The binder covers a largely hydrophobic surface on a Micrococcales protein of the polyketide cyclase / dehydrase and lipid transport family. Aromatic and aliphatic side chains from the target's strands, loops and C-terminal helical region make up this surface, with charged residues among them. All structures described here are computed rather than measured, as are the changes in binding, which reflect how a structure prediction model rates each variant's interface.

The target sequence is: MADRTESSIEIAAKPGEVLDVIADFESYPDWAAEVKQVTVLSEEGDGWADQVRFTLDAGVIKDTYVLDYEWDIRKNGTGVLSWQLIEGTVLKAMNGSYTLTAAAKELTTVTYRLAVDVKVPMLGMLKRKAEKVIIDTALKELKKRVEG

The starting design is a 65-residue minibinder: GGAAAANPILIAFFLKVVPKANEFLKRLLEESGGSEDDFKEVMRRYDEYVDELLEDFVKEFEARQ

Here is the predicted structure of the unmutated complex.
């Protein structure tokens, strides 16, 4: 049902160009704040990443988690990629997706949908508001990276 | 990006915000009279406080970029 928080952004690029940035996991420390290392642990037979490990170092907060990715992408770069948490120390659960659609020839709409739980109890209202901040920040960083 | 799941970085931000929000809610509930109107007021004040915490964190985060 509609349990995930979502937001969208338009990025001035072709879907495939946006997708290339998203899928370039090992470059994330160059542009995604607080990400210190990303390692692709496994790939599907088509070369798309399957399990990816992220290492966070935000001063006193350090965490490592593993996401399992699924790619349902057309040749032009449109479609859906999704992920879920399979291992983490701070996170209890994470389910996310990007939907990429062509808004125009060189304009892509990226819709980010996210549901996250941490191992500390919190009210749903706080969770939803925090998810919105996460989503909006991530979309802004992606747009900045793609558009340069 | 989304797959940056720089979201764990932002969720580590949760670790700073969530304890403050939970403590504030606990105090509001301890002060509450327990009526339905009291609970509505608790949630209204909680919502305002959460908005302030998140706005402050985003501002602080953007200042570090």
């Amino acid at each position: 049902m509609a349990d995930r928080t979502e937001s969208s952004i338009e990025i001035a690029a072709k879907p495939g160009e946006v997708l290339d940035v998203i899928a370039d996991f090992e470059s994330y420390p160059d542009w995604a704040a607080e990400v210190k290392q990303v390692t692709v642990l496994s790939e599907e037979g088509d070369g798309w990443a399957d399990q990816v490990r992220f290492t966070l170092d935000a001063g006193v907060i350090k965490d490592t988690y593993v996401l399992d990715y699924e790619w349902d992408i057309r040749k032009n770069g449109t479609g859906v990629l999704s992920w879920q948490l399979i291992e983490g120390t701070v996170l209890k659960a994470m389910n996310g997706s990007y939907t990429l659609t062509a808004a125009a020839k060189e304009l892509t709409t990226v819709t980010y949908r996210l549901a996250v739980d941490v191992k500390v109890p919190m009210l749903g209202m706080l969770k939803r508001k925090a998810e919105k901040v996460i989503i909006d920040t991530a979309l802004k960083e992606l747009k900045k990276r793609v558009e340069g | 990006g989304g797959a940056a799941a720089a979201n764990p970085i932002l969720i580590a931000f949760f670790l700073k915000v969530v304890p403050k929000a939970n403590e504030f809610l606990k105090r509001l509930l301890e002060e509450s009279g327990g009526s339905e109107d009291d609970f509505k007021e608790v949630m209204r004040r909680y919502d305002e406080y959460v908005d302030e915490l998140l706005e402050d964190f985003v501002k602080e985060f953007e200042a570090r970029q």

The binder's first helix lays nonpolar side chains against the target's strands, loops and helical region. Its second helix runs along the target from Leu123 to Thr137, where binder residues Asp47 and Asp51 form salt bridges with target Lys129. Each variant is made from the best design so far, called the template, and is compared with it. Mutations always refer to the binder.

The first variant, Ala4Tyr + Val17Met + Val58Phe, is predicted to bind more weakly than the starting design. In the template, Ala4 rests against target Tyr28, Val17 grazes target Leu126 and Val58 meets target Val133. All three replacements are larger, so crowding is plausible, but the variant cannot be placed reliably and no single mutation can be blamed.

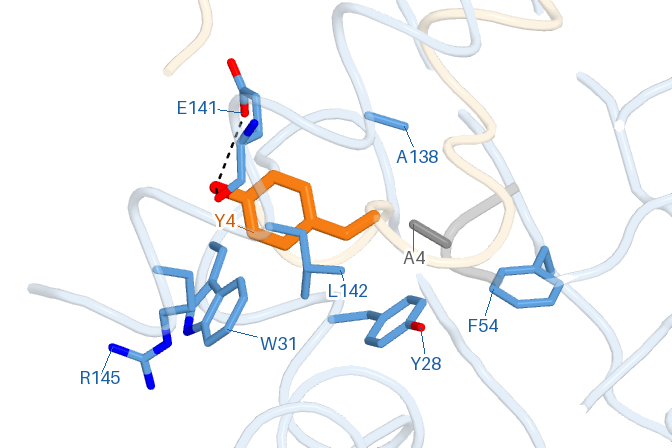
Ala4Tyr is shown with the old side chain in gray, the new one in orange and target residues, including Tyr28, Trp31 and Phe54, in blue. Here and below, any dashes link polar atoms that lie close in one sampled model; only those that persist from model to model count as bonds in the text.

With Gly2Ser + Asn7Glu + Glu60Arg, predicted affinity increases. The binder shifts, and Glu7 keeps the hydrogen bond that asparagine made to target Tyr112 while adding one to Trp83 and packing against Met94 and Leu114. Position 2 exchanges backbone hydrogen bonds to target Tyr98 and Tyr112 for one to Ala33. Position 60 makes no lasting contact before or after, so the other two mutations are the likelier contributors. This variant becomes the template.

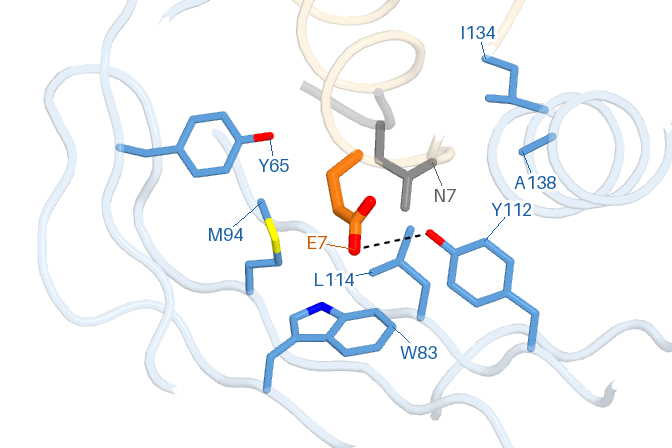
Asn7Glu is shown among target Trp83, Met94, Tyr112 and Leu114.

Ala3Met + Pro8Ala is expected to reduce affinity. Met3 reaches target Trp31 and Leu142, where alanine made only glancing contacts, but Ala8 loosens the packing that proline had against target Val35 and Leu56. These contacts alone do not identify the responsible mutation.

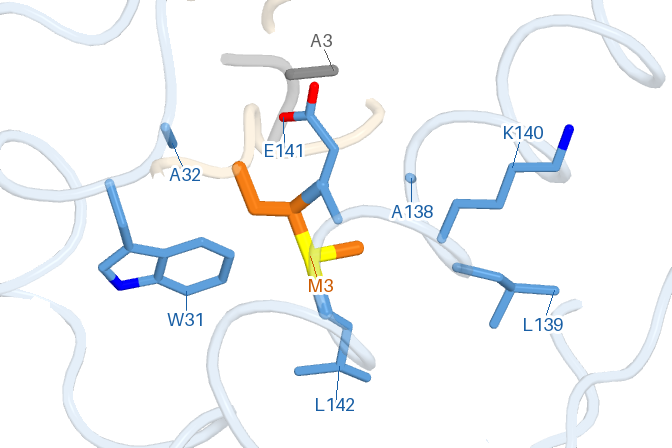
Ala3Met is shown near target Trp31, Glu141 and Leu142.

Predicted affinity falls sharply for Glu7Arg + Tyr46Ala + Asp51Ala, and no dependable binding geometry emerges. The mutations remove the carboxylate bonded to target Trp83 and Tyr112, the ring lying on target Leu123 and Met125, and a salt bridge to target Lys129. Any of these losses could contribute.

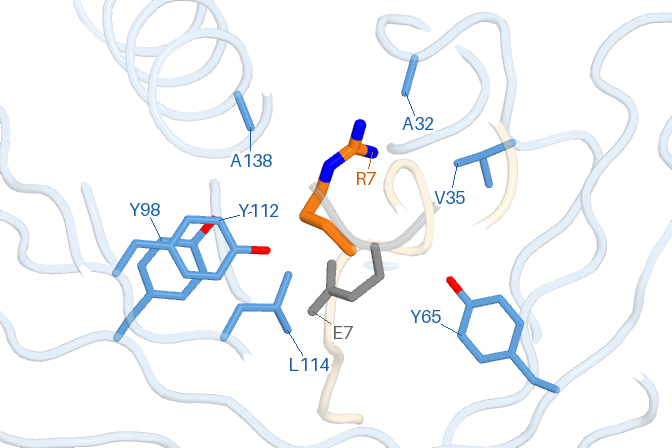
Glu7Arg, laid onto the template's pose, is shown near target Tyr65, Tyr98 and Tyr112.

Ala3Met alone is predicted to bind much more weakly. The methionine settles against target Thr137, the binder moves, and Glu7 loses its hydrogen bonds to target Trp83 and Tyr112. In this template, the longer side chain seems to fit only at the cost of displacing the helix. The decrease is milder when Pro8Ala accompanies it, suggesting that Ala8 partly compensates.

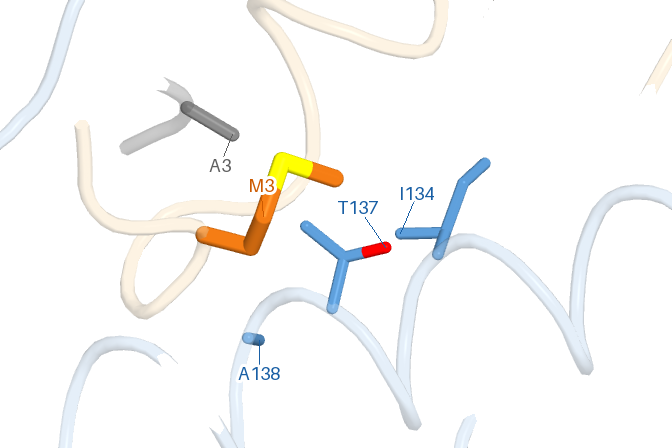
Ala3Met is shown beside target Ile134, Thr137 and Ala138, with the old binder laid onto the new pose.

Leu10Asn + Asp47Met brings a large decrease in predicted affinity. Leu10 contacts target Leu114, Ala130, Glu131 and Ile134, of which asparagine retains only Ile134 as the binder shifts. Met47 still touches target Met125 and Lys129 but cannot form a salt bridge. A polar amide on a mostly nonpolar patch and a lost charge pair are both plausible costs.

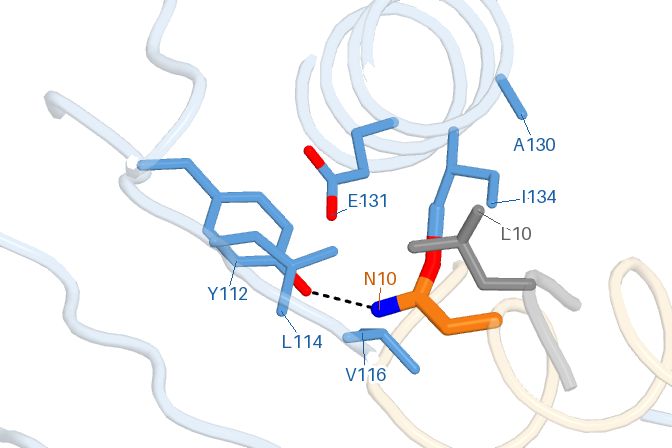
Leu10Asn is shown among target Leu114, Ala130, Glu131 and Ile134.

Ala6Ser + Ile11Met + Asp56Glu is expected to reduce affinity greatly. Ser6 gives up alanine's packing against target Tyr112, Ile134 and Ile135. Met11 only brushes target Leu91, whereas isoleucine engaged Leu56, Tyr65 and Leu91. Binder position 56 has no stable contact in either form, which points to lost hydrophobic packing on the first helix.

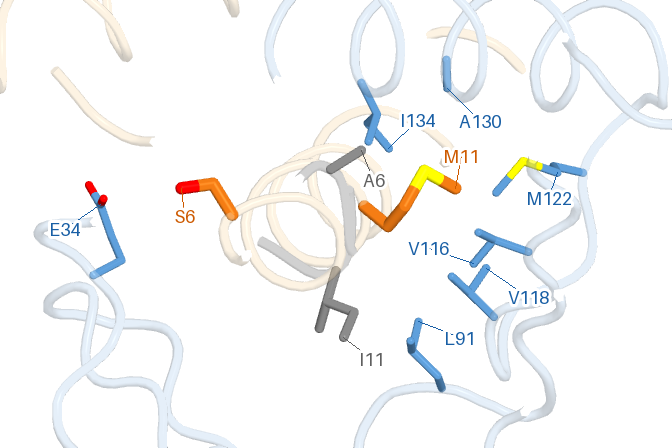
Ile11Met and Ala6Ser are shown with target Leu91, Val116, Val118 and Ile134.

The variant Tyr46Gln + Asp51Asn is predicted to bind far more weakly. It has no reliable placement, although the first helix is unchanged in sequence. The aromatic contact with target Leu123 and Met125, the charge pairing with target Lys129, or both, appear to provide something that neutral amides cannot.

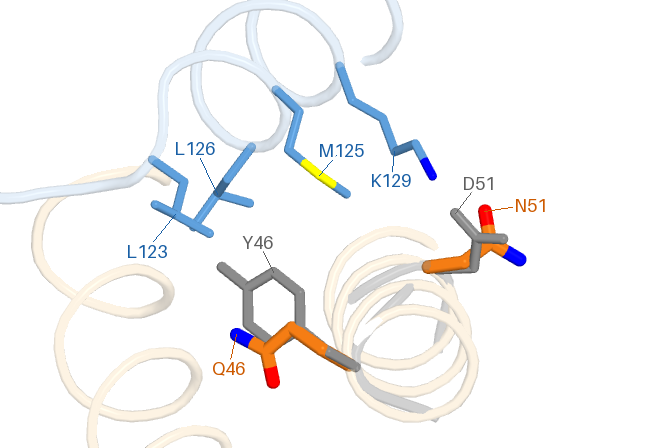
Tyr46Gln and Asp51Asn, laid onto the template's pose, are shown with target Leu123, Met125, Leu126 and Lys129.

Gly1Ser leaves predicted affinity essentially unchanged. The terminal glycine has no steady partner, and serine only skims target Trp31 and Leu142. The template is retained.

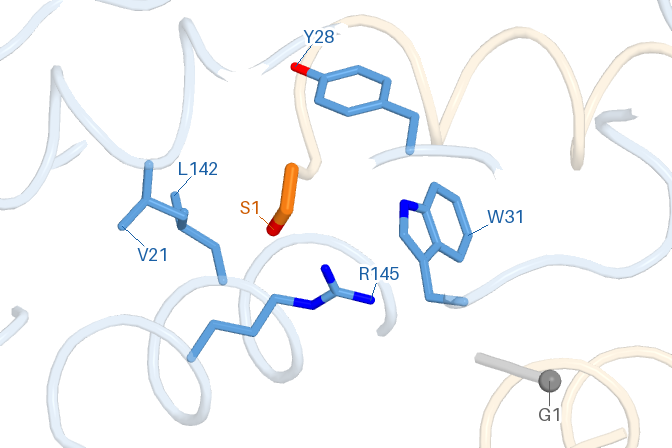
Gly1Ser is shown near target Trp31 and Leu142, with the old binder laid onto the new pose.

For Leu15Ala + Leu25Ile, predicted affinity decreases. Ala15 keeps leucine's contact with target Ile61 but no longer reaches Val90, and Ile25 loosens the contact with target Leu123. Binder Glu7 also loses its hydrogen bonds, so reduced packing here may affect seating elsewhere along the helix.

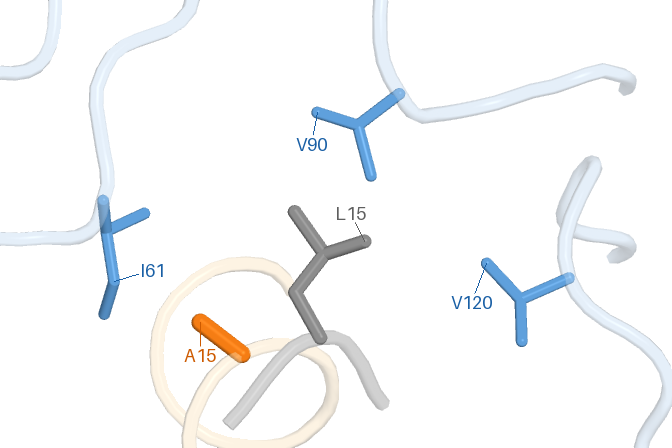
Leu15Ala is shown with target Ile61, Val90 and Val120.

Ile9Leu + Pro19Val is predicted to bind much more tightly. The binder reseats: position 9 moves from target Ile134 to Ala32 and Glu34, and position 19 from target Val120 to Ile61. Binder Pro8 gains target Tyr28 and Phe54, and Leu10 gains target Thr137, while Glu7 leaves target Trp83, Met94 and Leu114. Leucine favors helices more than isoleucine does, and replacing proline restores a backbone hydrogen-bond donor, so a more regular helix may underlie the new fit. Both mutations pass into the template, their effects unseparated.

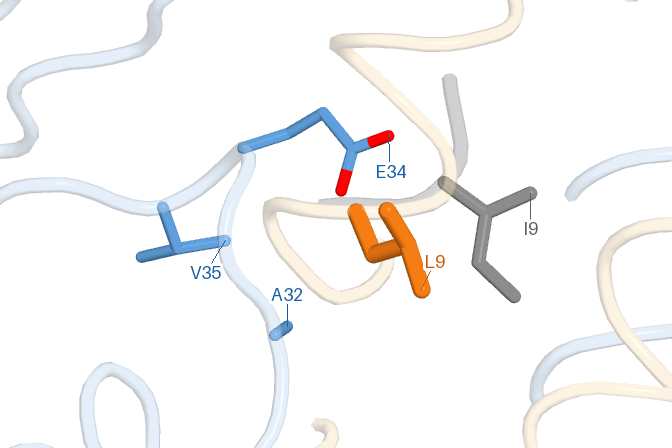
Ile9Leu is shown beside target Ala32, Glu34 and Val35, with the old binder laid onto the new pose.

Ala12Phe strongly decreases predicted affinity. The ring keeps alanine's contact with target Leu56 and adds Ala58 and Ile61, but binder Ile11, Lys16 and Val19 lose their respective contacts with those same residues. Despite some gains farther along the helix, the bulky side chain appears to displace its neighbors from their partners.

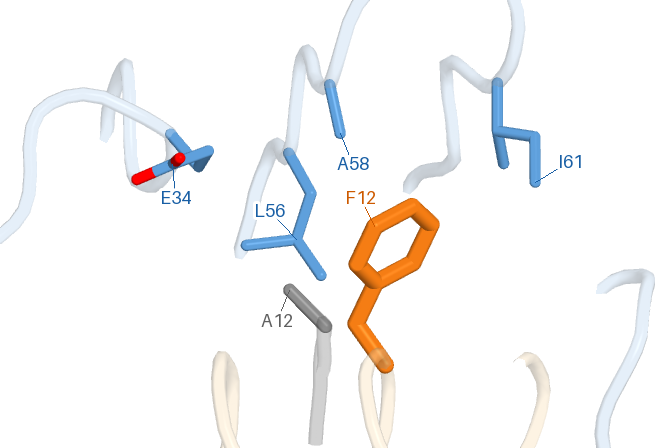
Ala12Phe is shown among target Glu34, Leu56, Ala58 and Ile61.

Gly1Tyr + Glu7Leu is expected to reduce affinity substantially. Tyr1 lies against target Trp31 and Arg145, and Leu7 against target Trp83, whereas Gly1 made only faint contacts and Glu7 had no steady ones in this template. These added contacts do not explain the decrease.

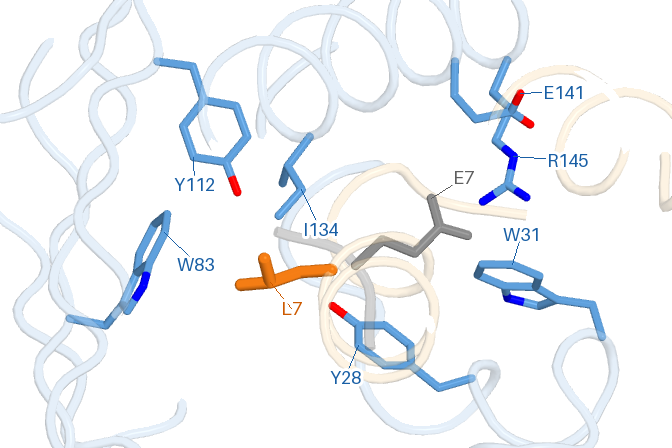
Glu7Leu is shown with target Trp83, Tyr112 and Ile134.

With Gly1Met + Pro8Val + Phe14Gly, predicted affinity drops steeply, and the binder cannot be positioned with confidence. In the template, Pro8 sits against target Tyr28, Val35 and Phe54, while Phe14 spans target Val116, Val118, Met122, Ala130 and Ile134. Glycine removes that ring and tends to destabilize helices, making Phe14Gly a likely contributor, though it is not tested alone.

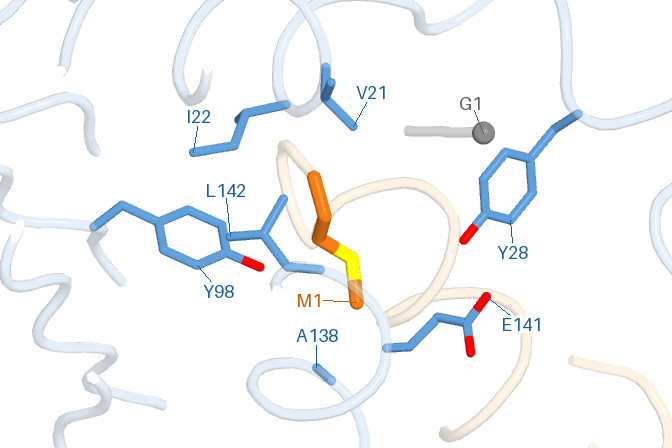
Gly1Met, laid onto the template's pose, is shown near target Val21, Tyr28 and Leu142.

Pro8Ile + Leu9Met is predicted to bind far more weakly. Ile8 has the same partners as proline, and Met9 trades target Glu34 for Trp31 while keeping Ala32. Elsewhere, Ile11 loses target Leu56 and Glu62 loses its salt bridge to target Lys140. A bulkier, branched residue at position 8 may disturb the seating of the helix, although Met9 could share the cost.

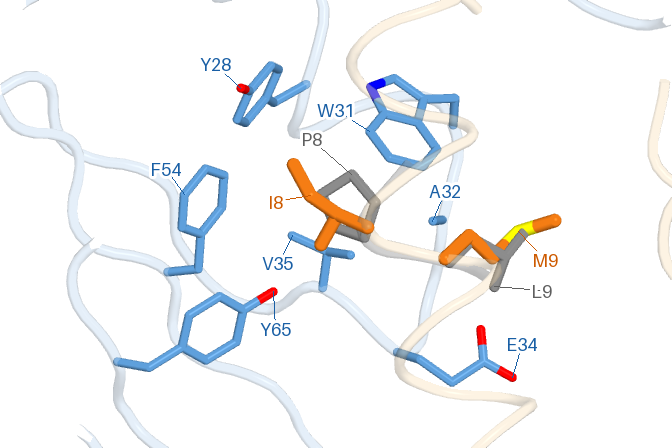
Pro8Ile and Leu9Met are shown with target Tyr28, Trp31, Ala32, Val35 and Phe54.

Gly1Ser + Pro8Ala is expected to enhance affinity. Ala8 keeps target Val35 and Phe54 but releases Tyr28, while Ser1, like glycine, makes only light contacts. Binder Ala3 now reaches target Val21, and binder Leu9 and Arg64 engage target Trp31, although Leu25 loses target Leu123. Because Gly1Ser was neutral in an earlier template, the small, helix-favoring alanine is the more probable cause. Both mutations are carried forward.

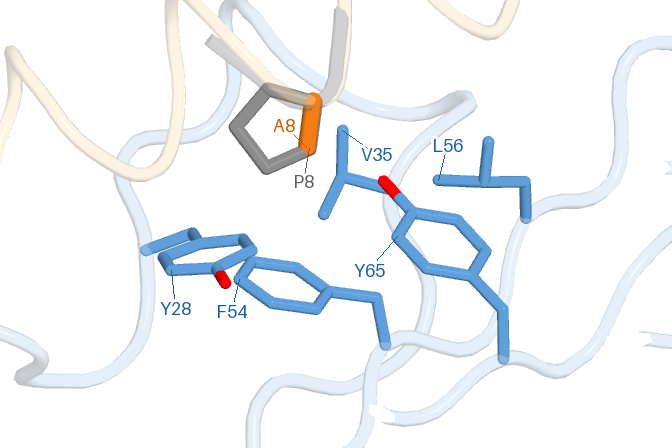
Pro8Ala is shown among target Tyr28, Val35 and Phe54.

On this template, Ala3Met increases predicted affinity. Alanine touched only target Val21, whereas methionine also reaches target Ala138, Glu141, Leu142 and Arg145. Binder Ser1 gains a hydrogen bond to the backbone of target Tyr28 and Ser2 meets target Phe25, while Arg64 lets go of target Trp31. The same mutation was strongly unfavorable earlier, which suggests that the reseated helix now directs position 3 toward a space that methionine can fill. The mutation is kept.

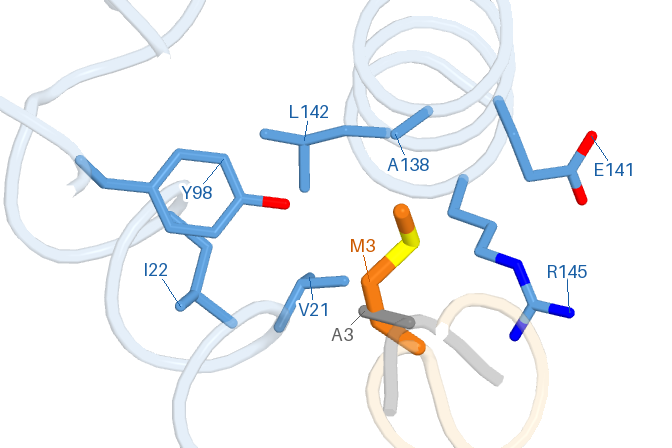
Ala3Met is shown among target Val21, Ala138, Glu141, Leu142 and Arg145.

The best design overall thus carries Gly1Ser + Gly2Ser + Ala3Met + Asn7Glu + Pro8Ala + Ile9Leu + Pro19Val + Glu60Arg. Its interface is modelled with confidence, and it is predicted to bind much more tightly than the starting design.

Its sequence is: SSMAAAEALLIAFFLKVVVKANEFLKRLLEESGGSEDDFKEVMRRYDEYVDELLEDFVKRFEARQ

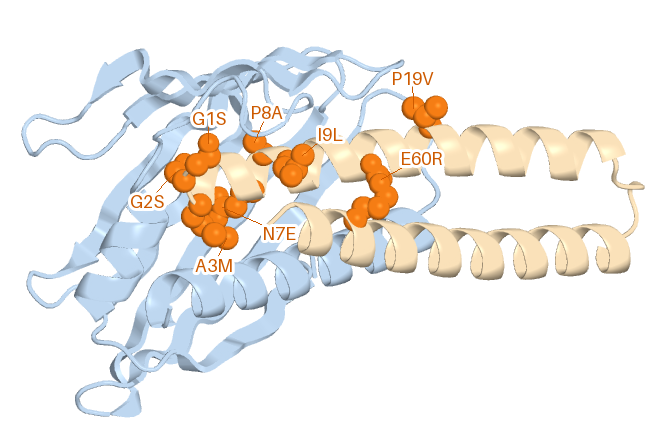
The whole final complex is shown with the target in pale blue, the binder in pale orange and the side chains that differ from the start as orange spheres.

Against this target, the predictions favor a first helix whose nonpolar side chains are closely matched to the available space. Binder Leu10, Ile11 and Phe14 cover the hydrophobic surface around target Leu56, Leu91, Val116 and Ile134, while Leu9 and Val19 meet the target loops bearing Trp31 and Ile61. Alanine is favored at binder positions 8 and 12, and methionine at position 3 only once it can reach target Val21 along with the C-terminal helix. Glu7 supplies a polar contact, finally a hydrogen bond to target Tyr98. On the second helix, the favored arrangement keeps the aromatic Tyr46 against target Leu123 and Met125, and the acidic Asp47 and Asp51 beside target Lys129.

The predictions disfavor bulk at binder position 12 and, on the less direct evidence of combined mutations, at positions 4 and 8. With the same caution, they argue against polar residues at positions 6 and 10, arginine or leucine at position 7, shortening Phe14 or Leu15, and removing the ring or charges that face the target between Leu123 and Lys129. Added contacts tend to raise predicted affinity only when the rest of the interface can accommodate them.